# Editing an antibody Fv against an HPr family protein

The target is an HPr family phosphocarrier protein from Paenibacillus.

Target sequence: MEKQFTIKNPQGIHARPAGAIMKKATEYANAQIMLEFNGRKVSAKSITGVLTLGMKAGDIITVSAEGDQAAEAIDAVGAVLETVLD

Starting Fv, numbered sequentially along each chain: VH: EVQLVESGAEVKKPGASVKVSCKASGYTFTDSIMHWVRQAPGQRLEWMGWINPRNGETKYSQKFQDRVTITRDTSASTAYMELSSLRSEDTAIYYCARIGVYVTEKGTYDSKDALDYWGQGTLVTVSS VL: QSALTQPASVSGSPGQSITISCTGTSSDVDLVGYFSWFQQHPGKAPKLMLYDVKPASSGVSSRFSGSKSGNTASLTISGLQAEDEADYYCSSILYDLLYVFGGGTKLTVL

Predicted structure:
């Protein structure tokens, strides 16, 4: 199960948005949530994996999940990717 | 294999600055966050900060944020830590350490937020 | 004072098991990462022993094991040996991506 989302943060995914992504992902304890970009696939629960993925404004990110509440987890994490955080 | 090689020991006077280098090899430098950690003689490990080598973003410990600058040179696969306005209590061994990055059996990259490889340490002595 | 509290020292005899605890100390400092454990012999750089509750590599002895519950992580060393005498540090990640180390625990093997 997967969906694509567009990075809205003008400065890309730096420490604060990355922390927000991880925090949201950990609310889904029984789901494995992955972010995929440019051939790399990292856990959304790994802050340093998220930081080193290199996501910039306008990039299209694939969010996939398996396990409990996978569809809800994808939508929740995707919403954070499309949020502008300072 | 993965190696982090730091610059040599330094002796400084109070008020000076020191810049320690950490040259990485055996992995793609921009794929891993680099941390700096120090340890005064007989004391605990103290986290100083990290750098994301891909974009140069840094995060610093509140204790050091006014005096530490962490930088990198991606073409040299090298990170740097500069500590200014040195005091005698800054006498310590300064380590660089990377966040582990692994390729799983399923071909995905895994970052475990754990410092798996450390430099050999750089002794900085600040004598009064 | 540290966001992570460890006992200052523990001791055990060869062949025994010992456990070192690491506890987050403040609700204002939420731990959102995984706990790691490091072994440090005198004059050496720290060595990563456990990542979360798993061995860091196949080179880490199965005598080292970990567990966690809430804001507390534990390192257990079974079959204690003389070379296990070292300082042990836990670490974790805080909200806003700050990292912290515990104060360290000196393990003495009697």
């Amino acid at each position: 199960m997967e969906k694509q989302f567009t990075i809205k943060n003008p400065q890309g995914i730096h420490a604060r948005p990355a922390g927000a992504i991880m925090k949201k992902a950990t609310e889904y304890a029984n789901a494995q949530i992955m972010l995929e970009f440019n051939g790399r696939k990292v856990s959304a629960k790994s802050i340093t994996g998220v930081l080193t993925l290199g996501m910039k404004a306008g990039d299209i990110i694939t969010v996939s999940a398996e396990g409990d509440q996978a569809a809800e987890a994808i939508d929740a994490v995707g919403a954070v990717l499309e949020t502008v955080l300072d | 294999e993965v190696q982090l090689v730091e610059s040599g020991a330094e002796v400084k006077k109070p008020g000076a600055s020191v810049k320690v280098s950490c040259k990485a090899s055996g992995y793609t430098f921009t794929d891993s966050i680099m941390h700096w950690v120090r340890q005064a003689p007989g004391q605990r490990l103290e986290w100083m900060g990290w750098i994301n080598p891909r974009n140069g973003e840094t995060k610093y410990s509140q204790k050091f944020q006014d005096r530490v600058t962490i930088t990198r040179d991606t073409s040299a696969s090298t990170a740097y830590m500069e500590l200014s306005s040195l005091r005698s209590e800054d006498t310590a061994i300064y380590y660089c350490a990377r966040i582990g990055v692994y390729v799983t059996e399923k071909g995905t990259y895994d970052s475990k937020d754990a410092l798996d490889y450390w430099g050999q340490g750089t002794l900085v002595t600040v004598s009064s | 004072q540290s966001a992570l509290t460890q006992p200052a020292s523990v001791s055990g005899s060869p062949g025994q098991s010992i456990t070192i605890s690491c506890t987050g100390t403040s609700s204002d400092v939420d731990l959102v990462g995984y706990f790691s454990w490091f072994q440090q012999h005198p004059g050496k750089a720290p060595k990563l022993m456990l990542y979360d509750v798993k061995p860091a590599s196949s080179g880490v002895s199965s005598r080292f094991s970990g567990s966690k519950s809430g804001n507390t992580a534990s390192l257990t060393i079974s079959g204690l040996q003389a070379e296990d005498e070292a300082d042990y540090y836990c670490s974790s990640i805080l909200y806003d991506l700050l990292y912290v180390f515990g104060g360290g625990t000196k393990l003495t093997v009697l």

Every structure here is computed, and every binding outcome is a prediction drawn from those structures rather than a measurement.

## Variant 1: VH R54H, VL D96S

The likely reading of VH R54H with VL D96S is no real difference in predicted affinity, so the starting design remains the current lead. In CDR-H2, VH R54 hydrogen-bonds to the backbone of target T52 but sits near the like charge of target R40. Histidine gives up both and only grazes target G54, so the loss and the relief may cancel. VL position 96 has no steady contact either way.

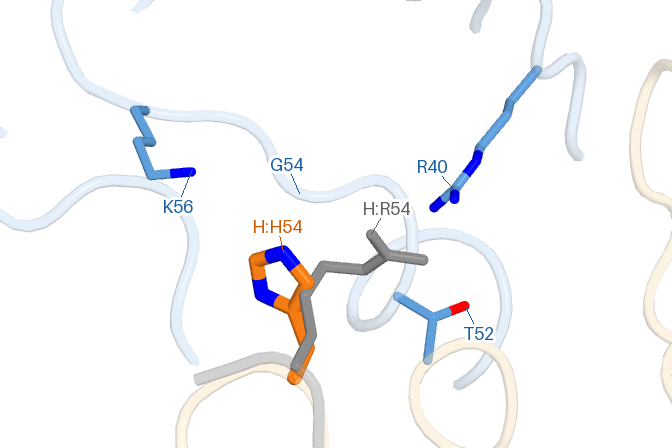
VH R54H near target R40, T52 and G54, with the old side chain gray, the new one orange and target residues blue. Dashes in these pictures mark polar contacts in a single prediction; the description keeps to bonds found in a majority of the models.

## Variant 2: VH E57S, VH Y109F

The model says VH E57S with VH Y109F weakens the interface. In the current lead, VH E57 rests against target H14 and A15 and hydrogen-bonds to the A15 backbone. VH Y109, in CDR-H3, lies against target R40 and pairs backbones with K41. The variant yields no reliable pose, so the effect of either edit cannot be traced.

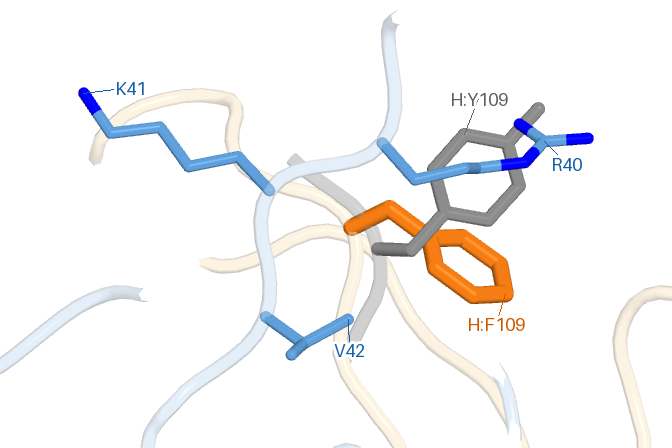
VH Y109F beside target R40, K41 and V42.

## Variant 3: VL F35V, VL L97A

Against the current lead, VL F35V with VL L97A raises predicted affinity greatly, and both edits carry forward. In CDR-L3, VL L97 presses on target A15, I47 and L51, whereas alanine just brushes the first two. VL position 35 has no steady contact, but neighboring VL Y34 now meets target S46, while VL V32 leaves target M22. Smaller side chains may let the loops settle differently, though the contacts alone do not explain so large a gain.

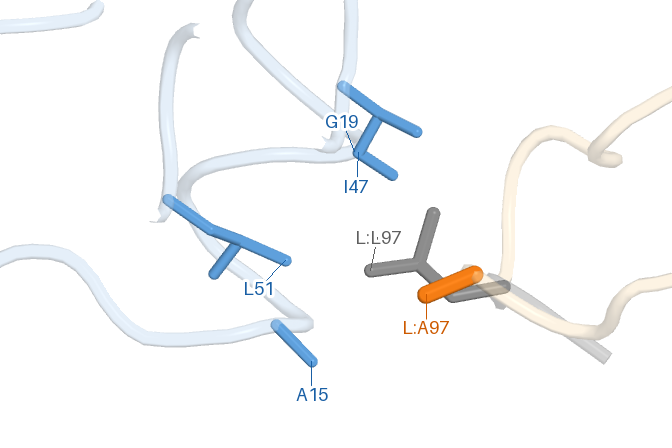
VL L97A facing target A15, I47 and L51.

## Variant 4: VH E57S, VL V32S

VH E57S with VL V32S probably brings a large loss in predicted affinity. Serine at VH 57 gives up the contacts with target H14 and A15, and serine at VL 32, in CDR-L1, loses valine's contact with the target helix at T26. Both appear too small to bridge their gaps, and either could account for the loss.

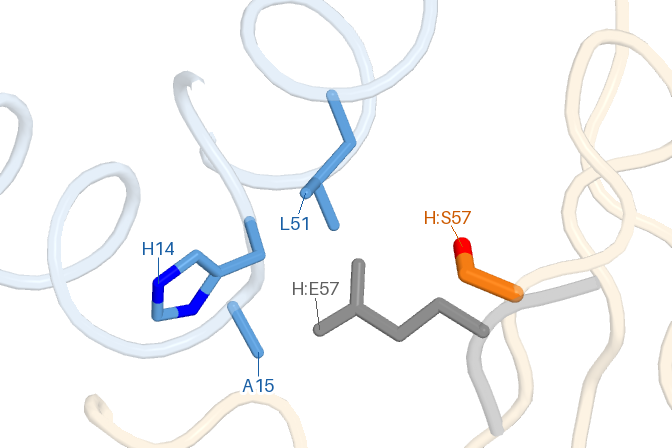
VH E57S near target H14, A15 and L51.

## Variant 5: VH I33L, VL L94T

In the model, VH I33L with VL L94T leaves interface strength about the same, and neither edit is kept. In CDR-H1, VH I33 covers target T48, L51 and T52. Leucine, equally large and nonpolar, retains the two threonines, which seems sufficient. VL position 94 only skims target I47 with either side chain.

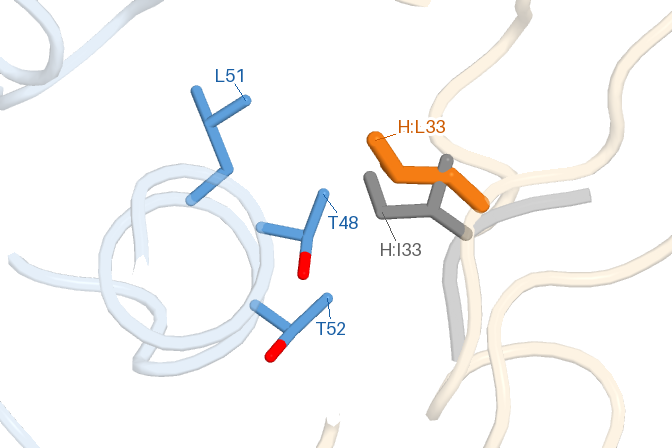
VH I33L against target T48, L51 and T52.

## Variant 6: VH D31S, Y109P, D110F, S111P

With the current lead as the baseline, VH D31S, Y109P, D110F and S111P lower predicted affinity. Serine cannot keep the salt bridge from VH D31 to target R40. The prolines lose the contacts of VH Y109 with target R40 and K41, and the hydrogen bond from VH S111 to target T48. Proline lacks a backbone NH, which plausibly makes it a poor partner for a strand. VH F110 finds no steady contact to compensate.

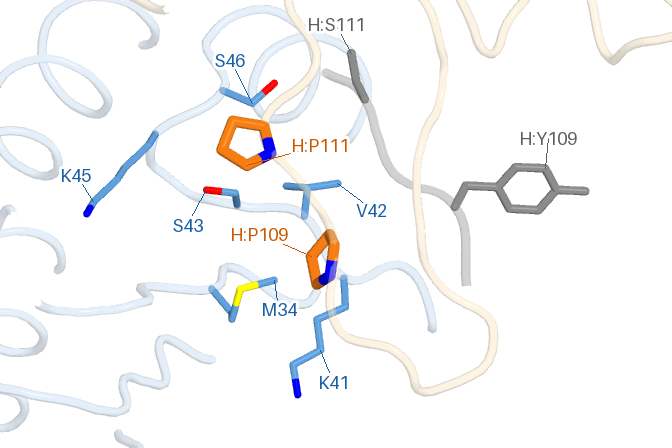
VH Y109P and S111P near target K41, S43 and S46, with the old binder laid onto the new pose.

## Variant 7: VH N52Y, VH T108Q, VL G33Y, VL Y95W

VH N52Y and T108Q with VL G33Y and Y95W read as a probable loss in predicted affinity. The larger residues do find partners: VH Q108 meets target K41, VL Y33 reaches T26 and K45, and VL W95 stays on K23. However, VH Y52 moves its hydrogen bond from the target L51 backbone to that of T52. VH R54 loses its own bond there, and VH W50 leaves target A15. The added bulk may disturb CDR-H2 more than it helps elsewhere.

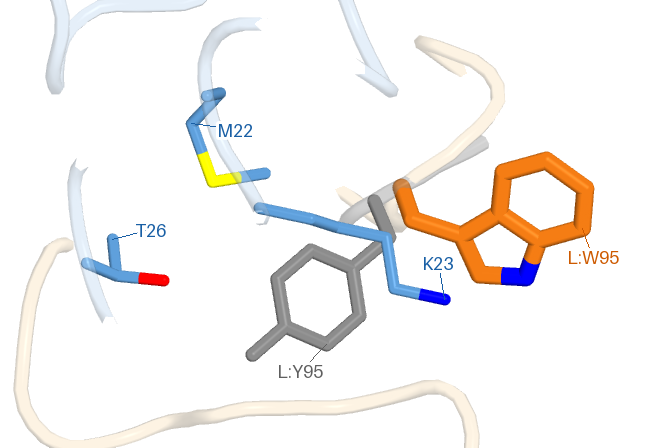
VL Y95W beside target M22, K23 and T26.

## Variant 8: VH S111M, VL I93P

The model finds interface strength essentially unchanged by VH S111M with VL I93P, so the current lead stands. Methionine trades serine's hydrogen bond to target T48 for packing on T48 and G49, and its backbone bonds to S46. VL P93 keeps target I47 and adds M22, while VH D113 loses its packing on T48. These exchanges appear to balance.

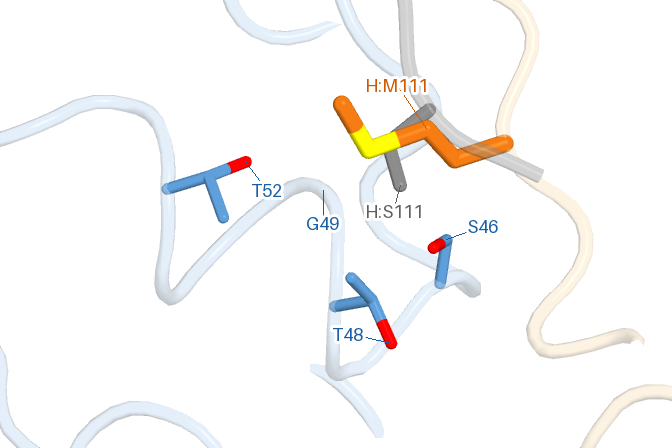
VH S111M near target S46, T48 and G49.

## Variant 9: VH D31E, S32I, E57D, S111T

Relative to the current lead, VH D31E, S32I, E57D and S111T lower predicted affinity sharply. VH E31 preserves the salt bridge to target R40, VH T111 bonds to S46 and G49, and VH I32 loses only a faint touch on T52. The clearest damage is in CDR-H2, where VH D57 loses target H14 and A15, and VH W50 also leaves A15. Aspartate keeps glutamate's charge but is one carbon shorter, suggesting that reach matters here.

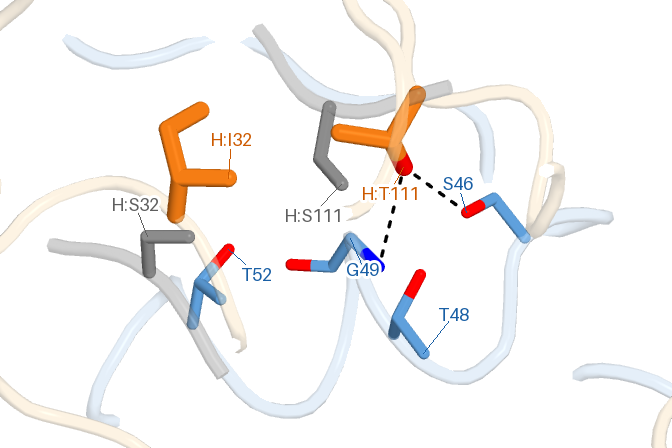
VH S111T and S32I near target S46, T48, G49 and T52.

## Variant 10: VH D31N, VH D113G

The expected result of VH D31N with VH D113G is a large loss in affinity. Asparagine reduces the salt bridge with target R40 to a hydrogen bond. Glycine removes much more, since VH D113 bonds to the side chains of target S46 and T48 and the backbones of I47 and T48. A carboxylate suits this spot, where hydroxyls and backbone NH groups gather at the start of a helix. VL Y95 also leaves target K23.

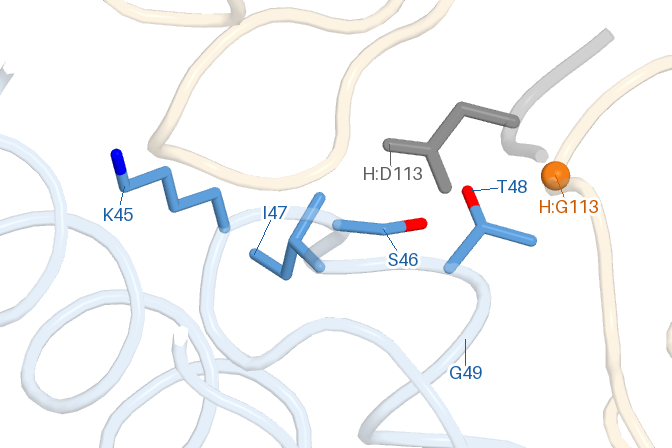
VH D113G opposite target S46, I47 and T48.

## Variant 11: VH E57Q, VH I99V

According to the model, VH E57Q with VH I99V weakens the interface. Valine still rests on target T48, as isoleucine does. Glutamine stays against target H14 but loses A15 and its backbone hydrogen bond. Because glutamine matches glutamate in length, charge may matter as well as reach, although the smaller valine could share the cost.

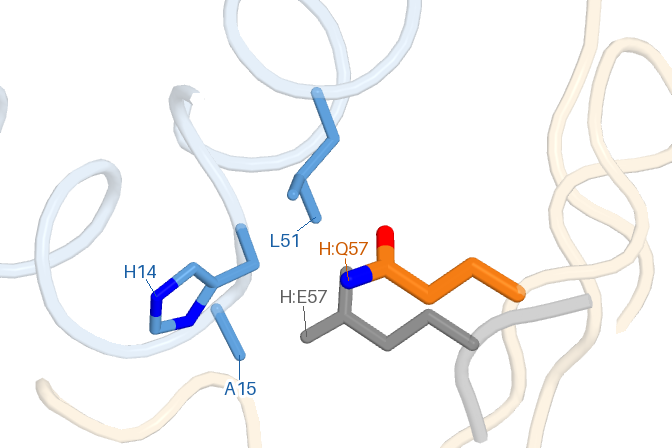
VH E57Q near target H14 and A15.

## Variant 12: VH V101Q, VH T108I, VL V29D, VL V32T

Compared with the current lead, VH V101Q and T108I with VL V29D and V32T raise predicted affinity, and all four carry forward. VH T108 only grazes target K41, whereas isoleucine lies across M34, K41 and V42 on the target's sheet. VH Y109 adds a backbone bond to target S43, which VH D110 now also touches. VL T32 keeps target T26, and the other two positions have no steady contact. Better nonpolar coverage of the sheet is a plausible cause, but T108I is not tested alone.

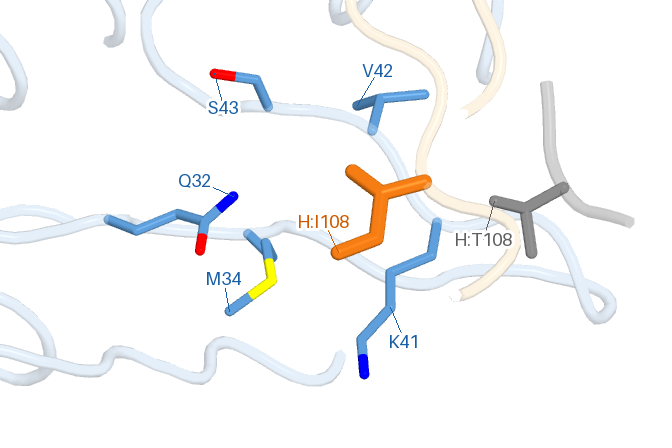
VH T108I against target M34, K41 and V42, with the old binder laid onto the new pose.

## Variant 13: VL I93L, VL L94T

VL I93L with VL L94T probably gives a gain in predicted affinity, and this variant becomes the current lead. As before, VL position 93 sits against target I47 and position 94 skims it. The changes lie elsewhere: VL Y34 gains target M22 and a bond to the K45 backbone, and VH I108 reaches S43. Meanwhile, VH I33 leaves target T52 and VH D113 sheds some contacts with S46 and I47. The benefit may come indirectly from a small repositioning of the Fv.

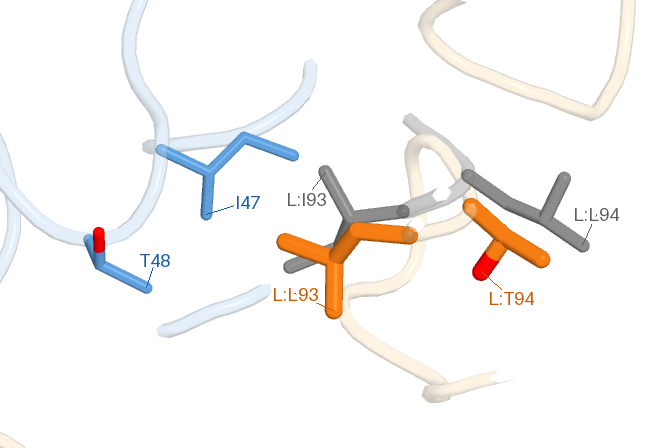
VL I93L and L94T beside target I47 and T48.

## Variant 14: VH Q101V, VH D110E

The model predicts a weaker interface for VH Q101V with VH D110E. Valine drops a light touch on target R40, and glutamate loses aspartate's contact with S43. VH I108 slips off target V42 and S43, and a salt bridge from VH K106 to target E66 disappears. VH I33 and D113 regain contacts, but apparently too little to offset the looser hold on the sheet.

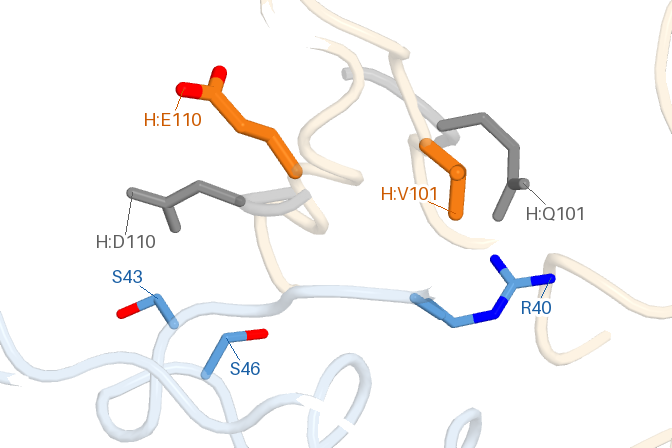
VH D110E and Q101V near target R40, S43 and S46.

## Variant 15: VH G107M, VL L93G, VL T94S, VL Y95E

Taking the current lead as the baseline, VH G107M with VL L93G, T94S and Y95E lowers predicted affinity. Methionine reaches target E36 and G39 through K41, but VH I108 shifts from M34 and K41 toward G39 and R40, and the salt bridge to E66 breaks. VL G93 and S94 only brush target M22 and I47, while VL E95 keeps K23 but loses M22. The new contacts seem a poor exchange for this nonpolar packing.

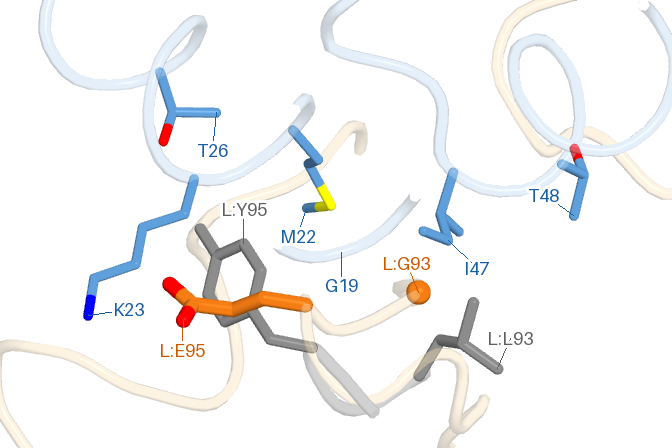
VL Y95E and L93G near target M22, K23 and I47.

## Variant 16: VH G107A, D110E, S111G, D113A

VH G107A, D110E, S111G and D113A point to a large drop in predicted affinity. Alanine at VH 113 loses every bond to target S46 and T48, and the backbone bonds that VH G111 makes to those residues appear a poor substitute. VH A107 and E110 only graze the target's sheet, and VH Y109 leaves target V42. Loss of the VH 113 carboxylate is again the likeliest cause.

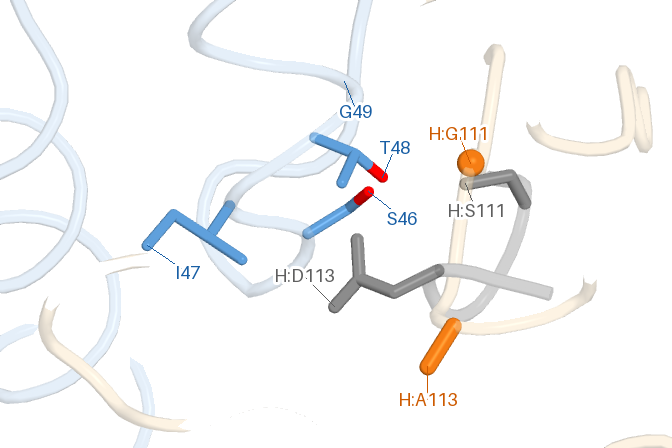
VH S111G and D113A opposite target S46, I47 and T48.

## Variant 17: VH I33P, VH G107L, VH D113Y, VL Y95F

In the model, VH I33P, G107L and D113Y with VL Y95F weaken the interface greatly. The edits replace two partners of target T48, VH I33 and D113, and alter residues facing target K41, M22 and K23. No dependable pose emerges, so the new contacts are unknown. A bulky, neutral tyrosine is unlikely to reproduce aspartate's bonds, but any of the four edits could contribute.

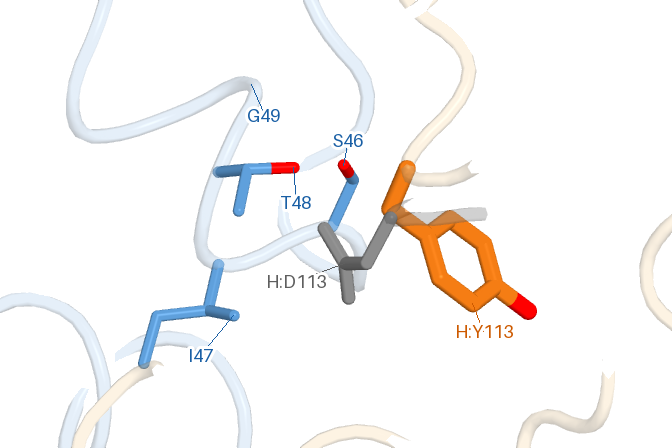
VH D113Y near target S46, I47 and T48.

## The final design and what the target wants

Variant 13 is the best design, with a confidently modelled interface and predicted binding far better than the start. It carries VH V101Q and T108I, and VL V29D, V32T, F35V, I93L, L94T and L97A.

Final sequence: VH: EVQLVESGAEVKKPGASVKVSCKASGYTFTDSIMHWVRQAPGQRLEWMGWINPRNGETKYSQKFQDRVTITRDTSASTAYMELSSLRSEDTAIYYCARIGQYVTEKGIYDSKDALDYWGQGTLVTVSS VL: QSALTQPASVSGSPGQSITISCTGTSSDDDLTGYVSWFQQHPGKAPKLMLYDVKPASSGVSSRFSGSKSGNTASLTISGLQAEDEADYYCSSLTYDALYVFGGGTKLTVL

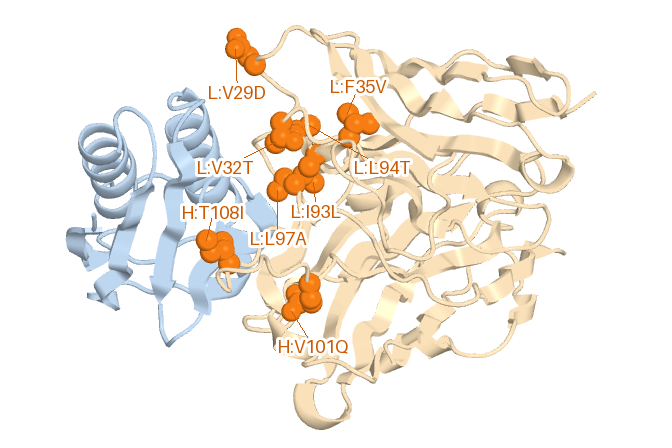
The final complex, with the target pale blue, the binder pale orange and side chains that differ from the start as orange spheres.

The predictions favor three acidic anchors: aspartate at VH 113 for target S46 and T48, glutamate at VH 57 for H14 and A15, and an acid at VH 31 for R40. Every variant that alters one fares worse, although always alongside other edits.

They also favor CDR-H3 lying along the target's sheet, with nonpolar VH I108 over M34 and K41 through S43, VH Y109 pairing backbones with K41 and S43, and VH K106 reaching E66. On the helices, nonpolar or aromatic side chains suit VH 33 and 99 at target T48, VH 50 at A15 and L51, VL 93 at I47, and VL 34 and 95 around M22. Small residues at VL 35 and 97 are favored as a pair, while VH 54 and 111 tolerate some change.

The predictions argue against shortening or neutralizing the anchors, placing prolines where CDR-H3 meets the sheet, and adding bulk that gains contacts while displacing established ones.